Interviewer: The target is cofilin from Eurotiomycetidae: MSLASGVSIADECITAFNDFRMSGNKANKTKFIIFKIADNKKEVVIDEVSQEEDYEVFRSRLEAAKDSKGNPAPRYAVYDVEYDLGGGEGKRSKIVFISWVPSDTPTLWSMIYASTRENLKNALNIHTSIHADDKGDIEWKTVLAEASGGKAGK

The starting design is a 66-residue minibinder: SREERLRRLYERYERRARERGIDPSELERLYEVALAAVDASDDEDDFEELYEYLVDLFDEFLRRNQ

Predicted complex (target, then binder):
């Protein structure tokens, strides 16, 4: 049995993600979930569940994340990326996992998020991911390219 | 150096794991993640906190797999 870091994943995270993945074509569906590792370093929990469709709002939420001391803090997120294929091929949707660990994150937190990341991805069964330490890594064009495999708007 | 301290810590636990017949792959993964985090930072206070956290994780790993 392989065991990652000592950080468990709260059941609420799995439940919320399953609801998110299954929401499909519903109006007012969830667009993103933000997760965090609790201050005690023992558990991944939900930070926010949102129906907000404007990606820039999501991006600003990640960039504004703070720890209990007011320092920039890392987060995980999943975002439902919708995009058009060119040539009348219609719309597609892809869930992207984002590991947001700003470069000024304290060393211990950076290690904890990096060591827990794969366990969370595996528990959610997500294979498309971005490891972001800079604002440019979470710009829409970057996230869109990763979600679409470079095929969006061609 | 911080990297030397991490390497010595990992080597000590890797040896103990192998002596007990435990696959050290997760120890190696955690060590590599810790090295990457240390390379990105110059803060010595952050290092000591990381080091103690890693000792606790390695101890728990050996305990769980004994």
């Amino acid at each position: 049995m392989s065991l990652a870091s000592g950080v468990s994943i709260a059941d609420e995270c799995i439940t919320a993600f399953n609801d998110f993945r299954m929401s499909g074509n519903k109006a007012n569906k969830t667009k993103f979930i933000i997760f965090k590792i609790a201050d005690n370093k023992k558990e991944v929990v939900i930070d926010e569940v949102s129906q907000e469709e404007d990606y820039e709002v999501f991006r600003s939420r990640l960039e504004a994340a703070k720890d209990s001391k007011g320092n920039p803090a890392p987060r995980y997120a999943v975002y439902d990326v919708e995009y058009d294929l060119g040539g009348g091929e219609g719309k597609r949707s892809k869930i992207v996992f984002i590991s947001w660990v700003p470069s000024d994150t304290p060393t211990l937190w950076s290690m904890i998020y990096a060591s827990t990341r794969e366990n969370l991805k595996n528990a959610l069964n997500i294979h498309t991911s971005i490891h972001a330490d800079d604002k440019g890594d979470i710009e829409w064009k970057t996230v869109l390219a990763e979600a679409s495999g470079g095929k969006a708007g061609k | 150096s911080r990297e030397e301290r991490l390497r010595r810590l990992y080597e000590r636990y890797e040896r103990r794991a192998r002596e007990r017949g435990i696959d050290p792959s997760e120890l190696e993964r955690l060590y590599e993640v810790a090295l990457a985090a240390v390379d990105a930072s110059d803060d010595e206070d952050d290092f000591e906190e990381l080091y103690e956290y890693l000792v606790d994780l390695f101890d728990e790993f050996l305990r769980r797999n004994q």

Where do they meet?

Designer: The binder's second and third helices cover the target's helical T107, L108, M111, I112, A114 and S115, reaching neighboring P106 and the N-terminal loop. Every structure and outcome here is predicted by a model, not measured. Each step makes its swaps on the template, the best binder so far.

Interviewer: In R8E/R29K, R8 has no steady contact, while R29 hydrogen-bonds to the target's S115 backbone. Is the variant predicted to attach better?

Designer: No, about as before, so the template stays. Neither new residue holds a contact, suggesting that R29's bond is dispensable here.

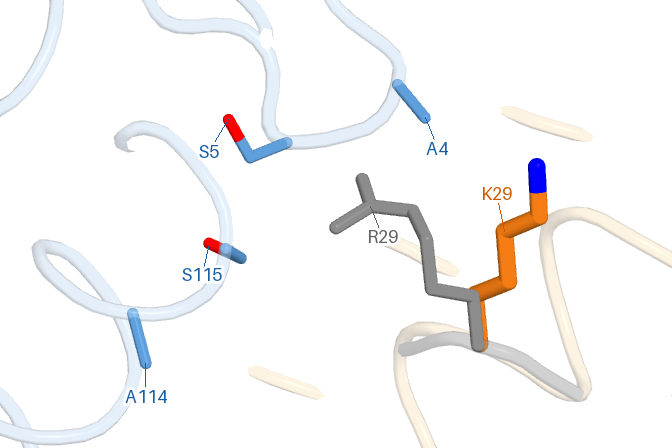
R29K near target A4, S5, A114 and S115, with the old side chain gray, the new orange and target residues blue. Throughout, dashed lines are the polar contacts of just the one model drawn; the text counts only contacts that most of the models share.

Interviewer: V33 packs against the target's M111, A114 and S115, and E49 against its L108. True or false: V33F/E49Q would outperform the template in the model.

Designer: False, it would underperform, with no reliable pose. Phenylalanine may be too bulky against that helix, though E49Q could contribute.

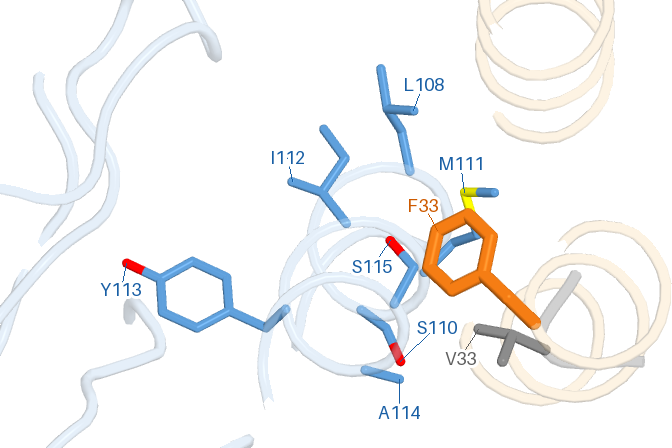
V33F laid onto the earlier pose, near target M111, A114 and S115.

Interviewer: E26 rests on the target's L3, and L57 on its S5. Is predicted binding better, worse or the same with E26G/L57K?

Designer: The same, so neither is kept. G26 grazes the target's A4. K57 hydrogen-bonds to the S5 backbone but nears the target's like-charged K42, so gains and costs may cancel.

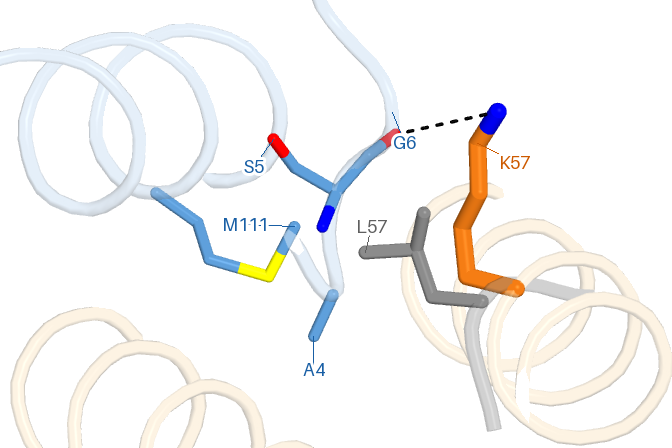
L57K near target A4, S5, G6 and M111.

Interviewer: L30 brushes the target's S5, M111 and S115, while Y53 covers its L108, M111 and I112. Say whether L30M/Y53E raises predicted binding.

Designer: It doesn't; it lowers it, and no pose is convincing. A charged glutamate probably suits that greasy patch poorly, although L30M is untested alone.

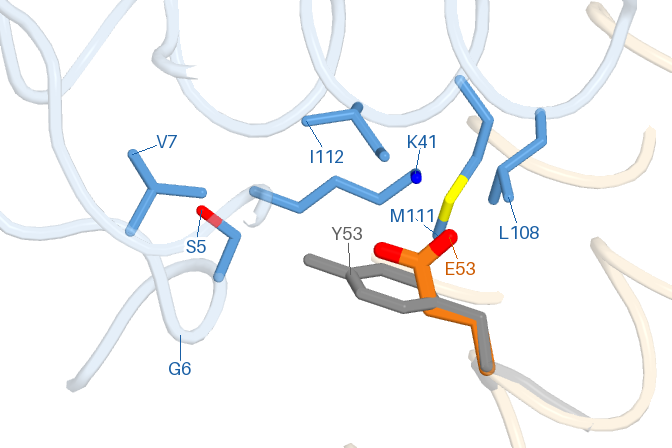
Y53E laid onto the earlier pose, near target L108, M111 and I112.

Interviewer: A37, like Y53, touches the target's M111. Indicate whether A37V/Y53G raises, lowers or preserves computed binding.

Designer: Lowers it, leaving the pose uncertain. Glycine removes the ring and tends to destabilize helices, while valine may crowd M111.

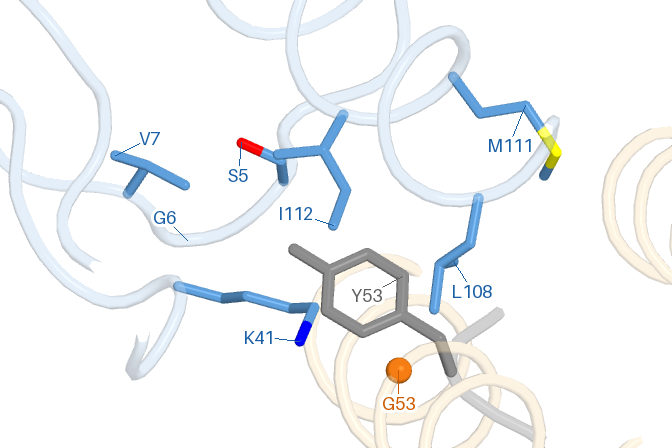
Y53G near target L108, M111 and I112.

Interviewer: V33F/Y53F changes two residues flanking the target's M111. Is it expected to attach better?

Designer: No, less well, without a dependable pose. Both variants containing F33 lose, which fits crowding, so I can't say whether Y53's hydroxyl matters.

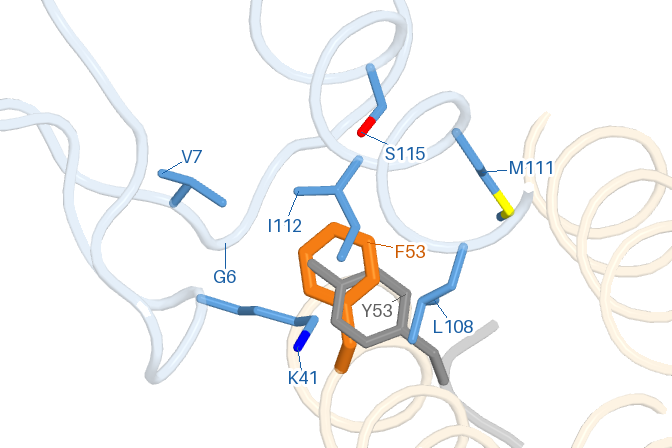
Y53F near target K41, L108, M111 and I112.

Interviewer: D46 touches the target's P106 and T107, hydrogen-bonding to the T107 backbone, and L57 touches its S5. True or false: D46Q/L57K would outperform the template in prediction.

Designer: True, by a wide margin, and it becomes the template. Q46 hydrogen-bonds to both the backbone and side chain of T107. K57 stays against S5, and the binder's L30 settles onto S5 and M111. Glutamine's longer, neutral amide plausibly fits T107 better. The earlier tie involving L57K also points toward Q46, without isolating it.

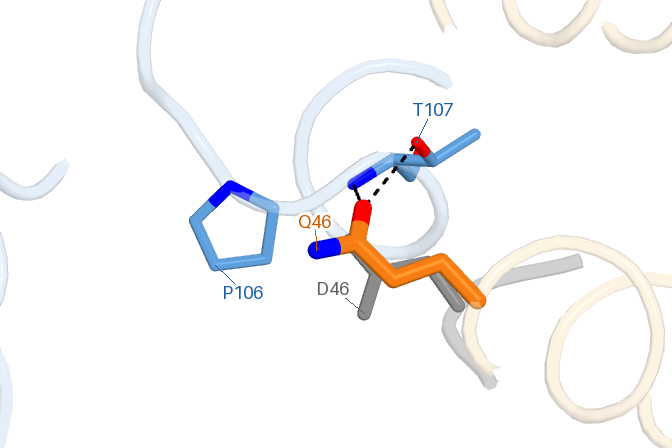
D46Q beside target P106 and T107.

Interviewer: L27 grazes the target's A4, and V33 meets its M111, A114 and S115. Is L27I/V33T predicted to be better, worse or the same?

Designer: Better, and both carry forward. Each keeps its contacts, and the binder's E26 gains packing against the target's L3. Threonine is valine-sized and may suit this partly polar surface, but the credit is shared.

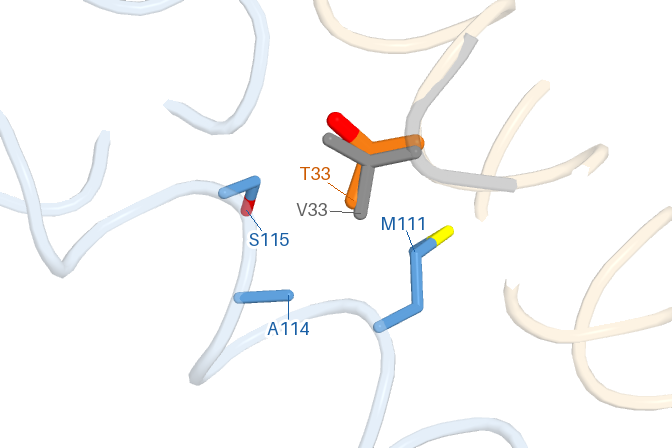
V33T beside target M111, A114 and S115.

Interviewer: A34 sits against the target's M111, and K57 against its S5. Say whether A34M/K57S raises modelled binding.

Designer: It doesn't; it lowers it sharply, with no trustworthy pose. Methionine may overfill alanine's space, and serine may be too short to reach S5.

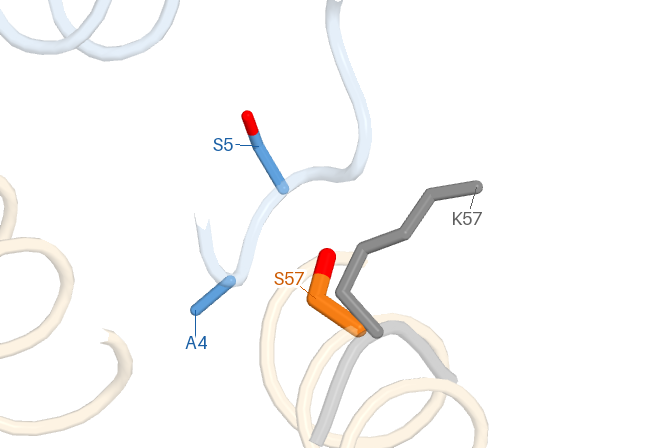
K57S laid onto the earlier pose, near target A4 and S5.

Interviewer: E26 now lies against the target's M1, L3 and A4, and F61 against its A4. Indicate whether E26R/F61Y raises, lowers or preserves predicted binding.

Designer: Lowers it greatly, and the placement becomes unreliable. Either the reversed charge or the added hydroxyl might disturb the fit around the target's N-terminus.

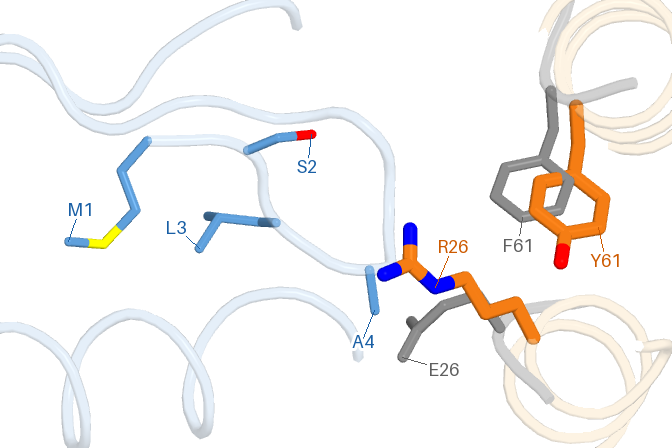
E26R and F61Y near target M1, S2, L3 and A4.

Interviewer: R29 now just brushes the target's M1, and D56 has no steady contact. Is R29K/D56N predicted to attach better?

Designer: No, far less well. The swapped positions' contacts are unchanged and don't explain it. Elsewhere, the binder's E26, F61 and R64 lose contacts with the target's M1, A4 and L3, respectively, so the effect may be indirect.

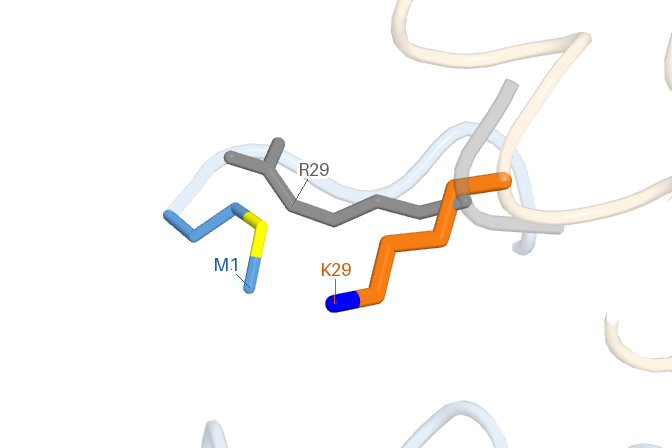
R29K near target M1.

Interviewer: E26 touches the target's M1, L3 and A4, while the loop residue S41 hydrogen-bonds to its T107. True or false: E26W/S41T would outperform the template in the model.

Designer: False, it would underperform. T41 keeps the bond and adds packing. W26 lies on the target's A4 and S5, while the binder's L30 loses both and K57 loses S5. The large ring may displace its neighbors.

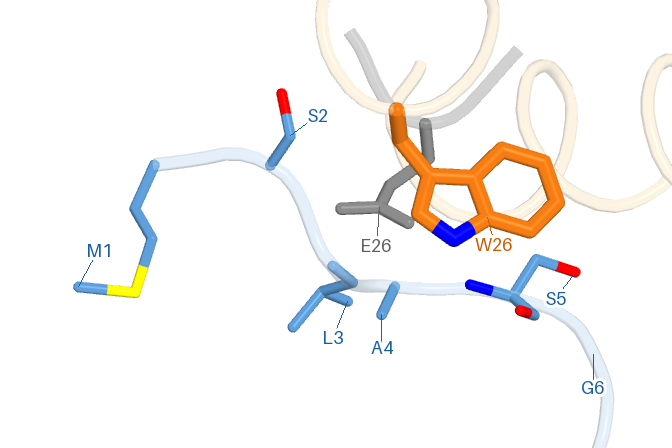
E26W near target M1, L3, A4 and S5.

Interviewer: S25 makes no steady contact, and S41 has that bond to the target's T107. Is S25E/S41T computed to be better, worse or the same?

Designer: Better, giving a new template. T41 again bonds to T107 and packs against it, presumably through its extra methyl. E25 makes no lasting contact but might stabilize its helix. This also suggests W26 caused the previous loss.

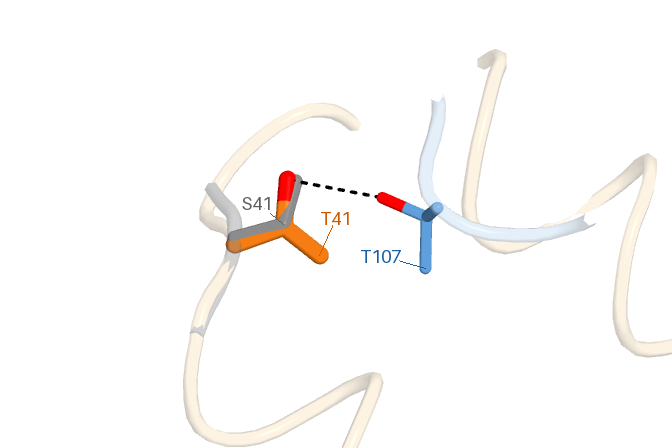
S41T beside target T107.

Interviewer: Neither R29 nor V55 steadily touches the target in this template. Say whether R29K/V55E raises predicted binding.

Designer: It doesn't; it lowers it substantially. K29 skims the target's M1 and E55 holds no contact, yet the binder's A34 and L54 lose the target's M111, and E26 loses M1. Perhaps the helices shift. K29 appears in two large losses but also an early tie, so its role is unresolved.

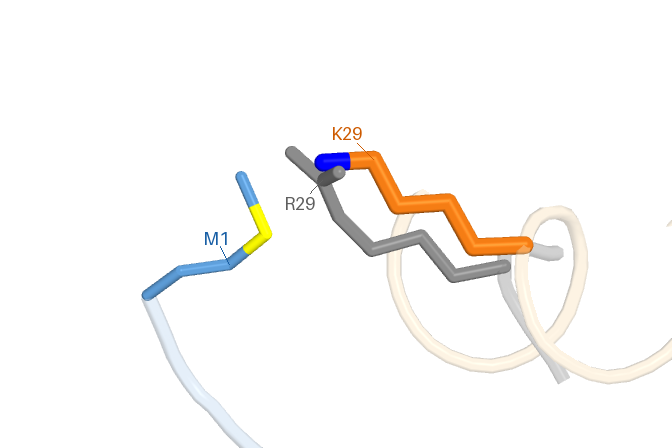
R29K near target M1.

Interviewer: R2 has no steady contact, and A37 meets the target's M111. Indicate whether R2W/A37V raises, lowers or preserves expected binding.

Designer: Lowers it heavily. W2 stays unengaged. V37 reaches the target's T107, L108 and M111, but the pose shifts, pulling the binder's L30 off M111 and E26 off M1 and A4. Both variants with V37 lose, suggesting room only for something small.

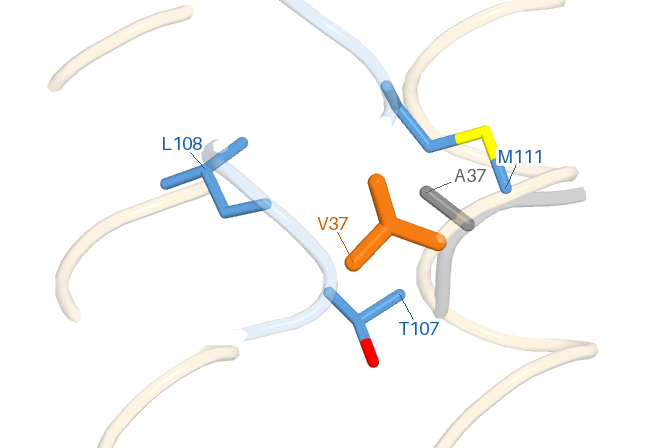
A37V near target T107, L108 and M111, with the old binder laid onto the new pose.

Interviewer: E26 contacts the target's M1, L3 and A4, and Y53 its L108, M111 and I112. Is E26S/Y53W predicted to attach better?

Designer: No, much less well. S26 trades its packing for a hydrogen bond to the A4 backbone. W53 keeps tyrosine's partners and adds the target's S5, but the binder's L54 loses M111. Lost N-terminal packing or an oversized ring could be responsible.

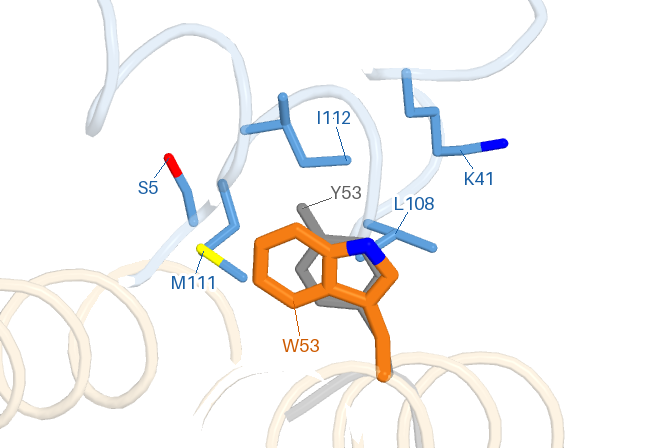
Y53W near target S5, L108, M111 and I112.

Interviewer: Which design comes out best?

Designer: The one carrying S25E/L27I/V33T/S41T/D46Q/L57K, predicted to bind far better than the start, with a confidently modelled interface: SREERLRRLYERYERRARERGIDPEEIERLYETALAAVDATDDEDQFEELYEYLVDKFDEFLRRNQ

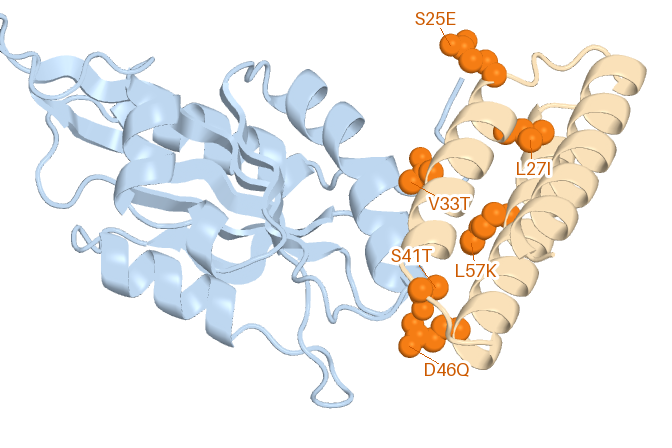
The final complex, with the target pale blue, the binder pale orange and side chains differing from the start as orange spheres.

Interviewer: What does this target want from a binder?

Designer: The predictions favor a close fit around the target's M111: compact side chains at binder positions 33, 34 and 37, leucines at 30, 50 and 54, and Y53 spanning the target's L108, M111 and I112. The target's T107 suits neutral hydrogen-bonding partners that also pack, namely T41 and Q46. Its N-terminal loop is held by the binder's long or aromatic E26, K57, F61 and R64.

They disfavor extra bulk at 33, 34 or 37, replacing Y53, and loosening that N-terminal grip. Since swaps come in pairs, these remain inferences, and even positions with little target contact deserve caution.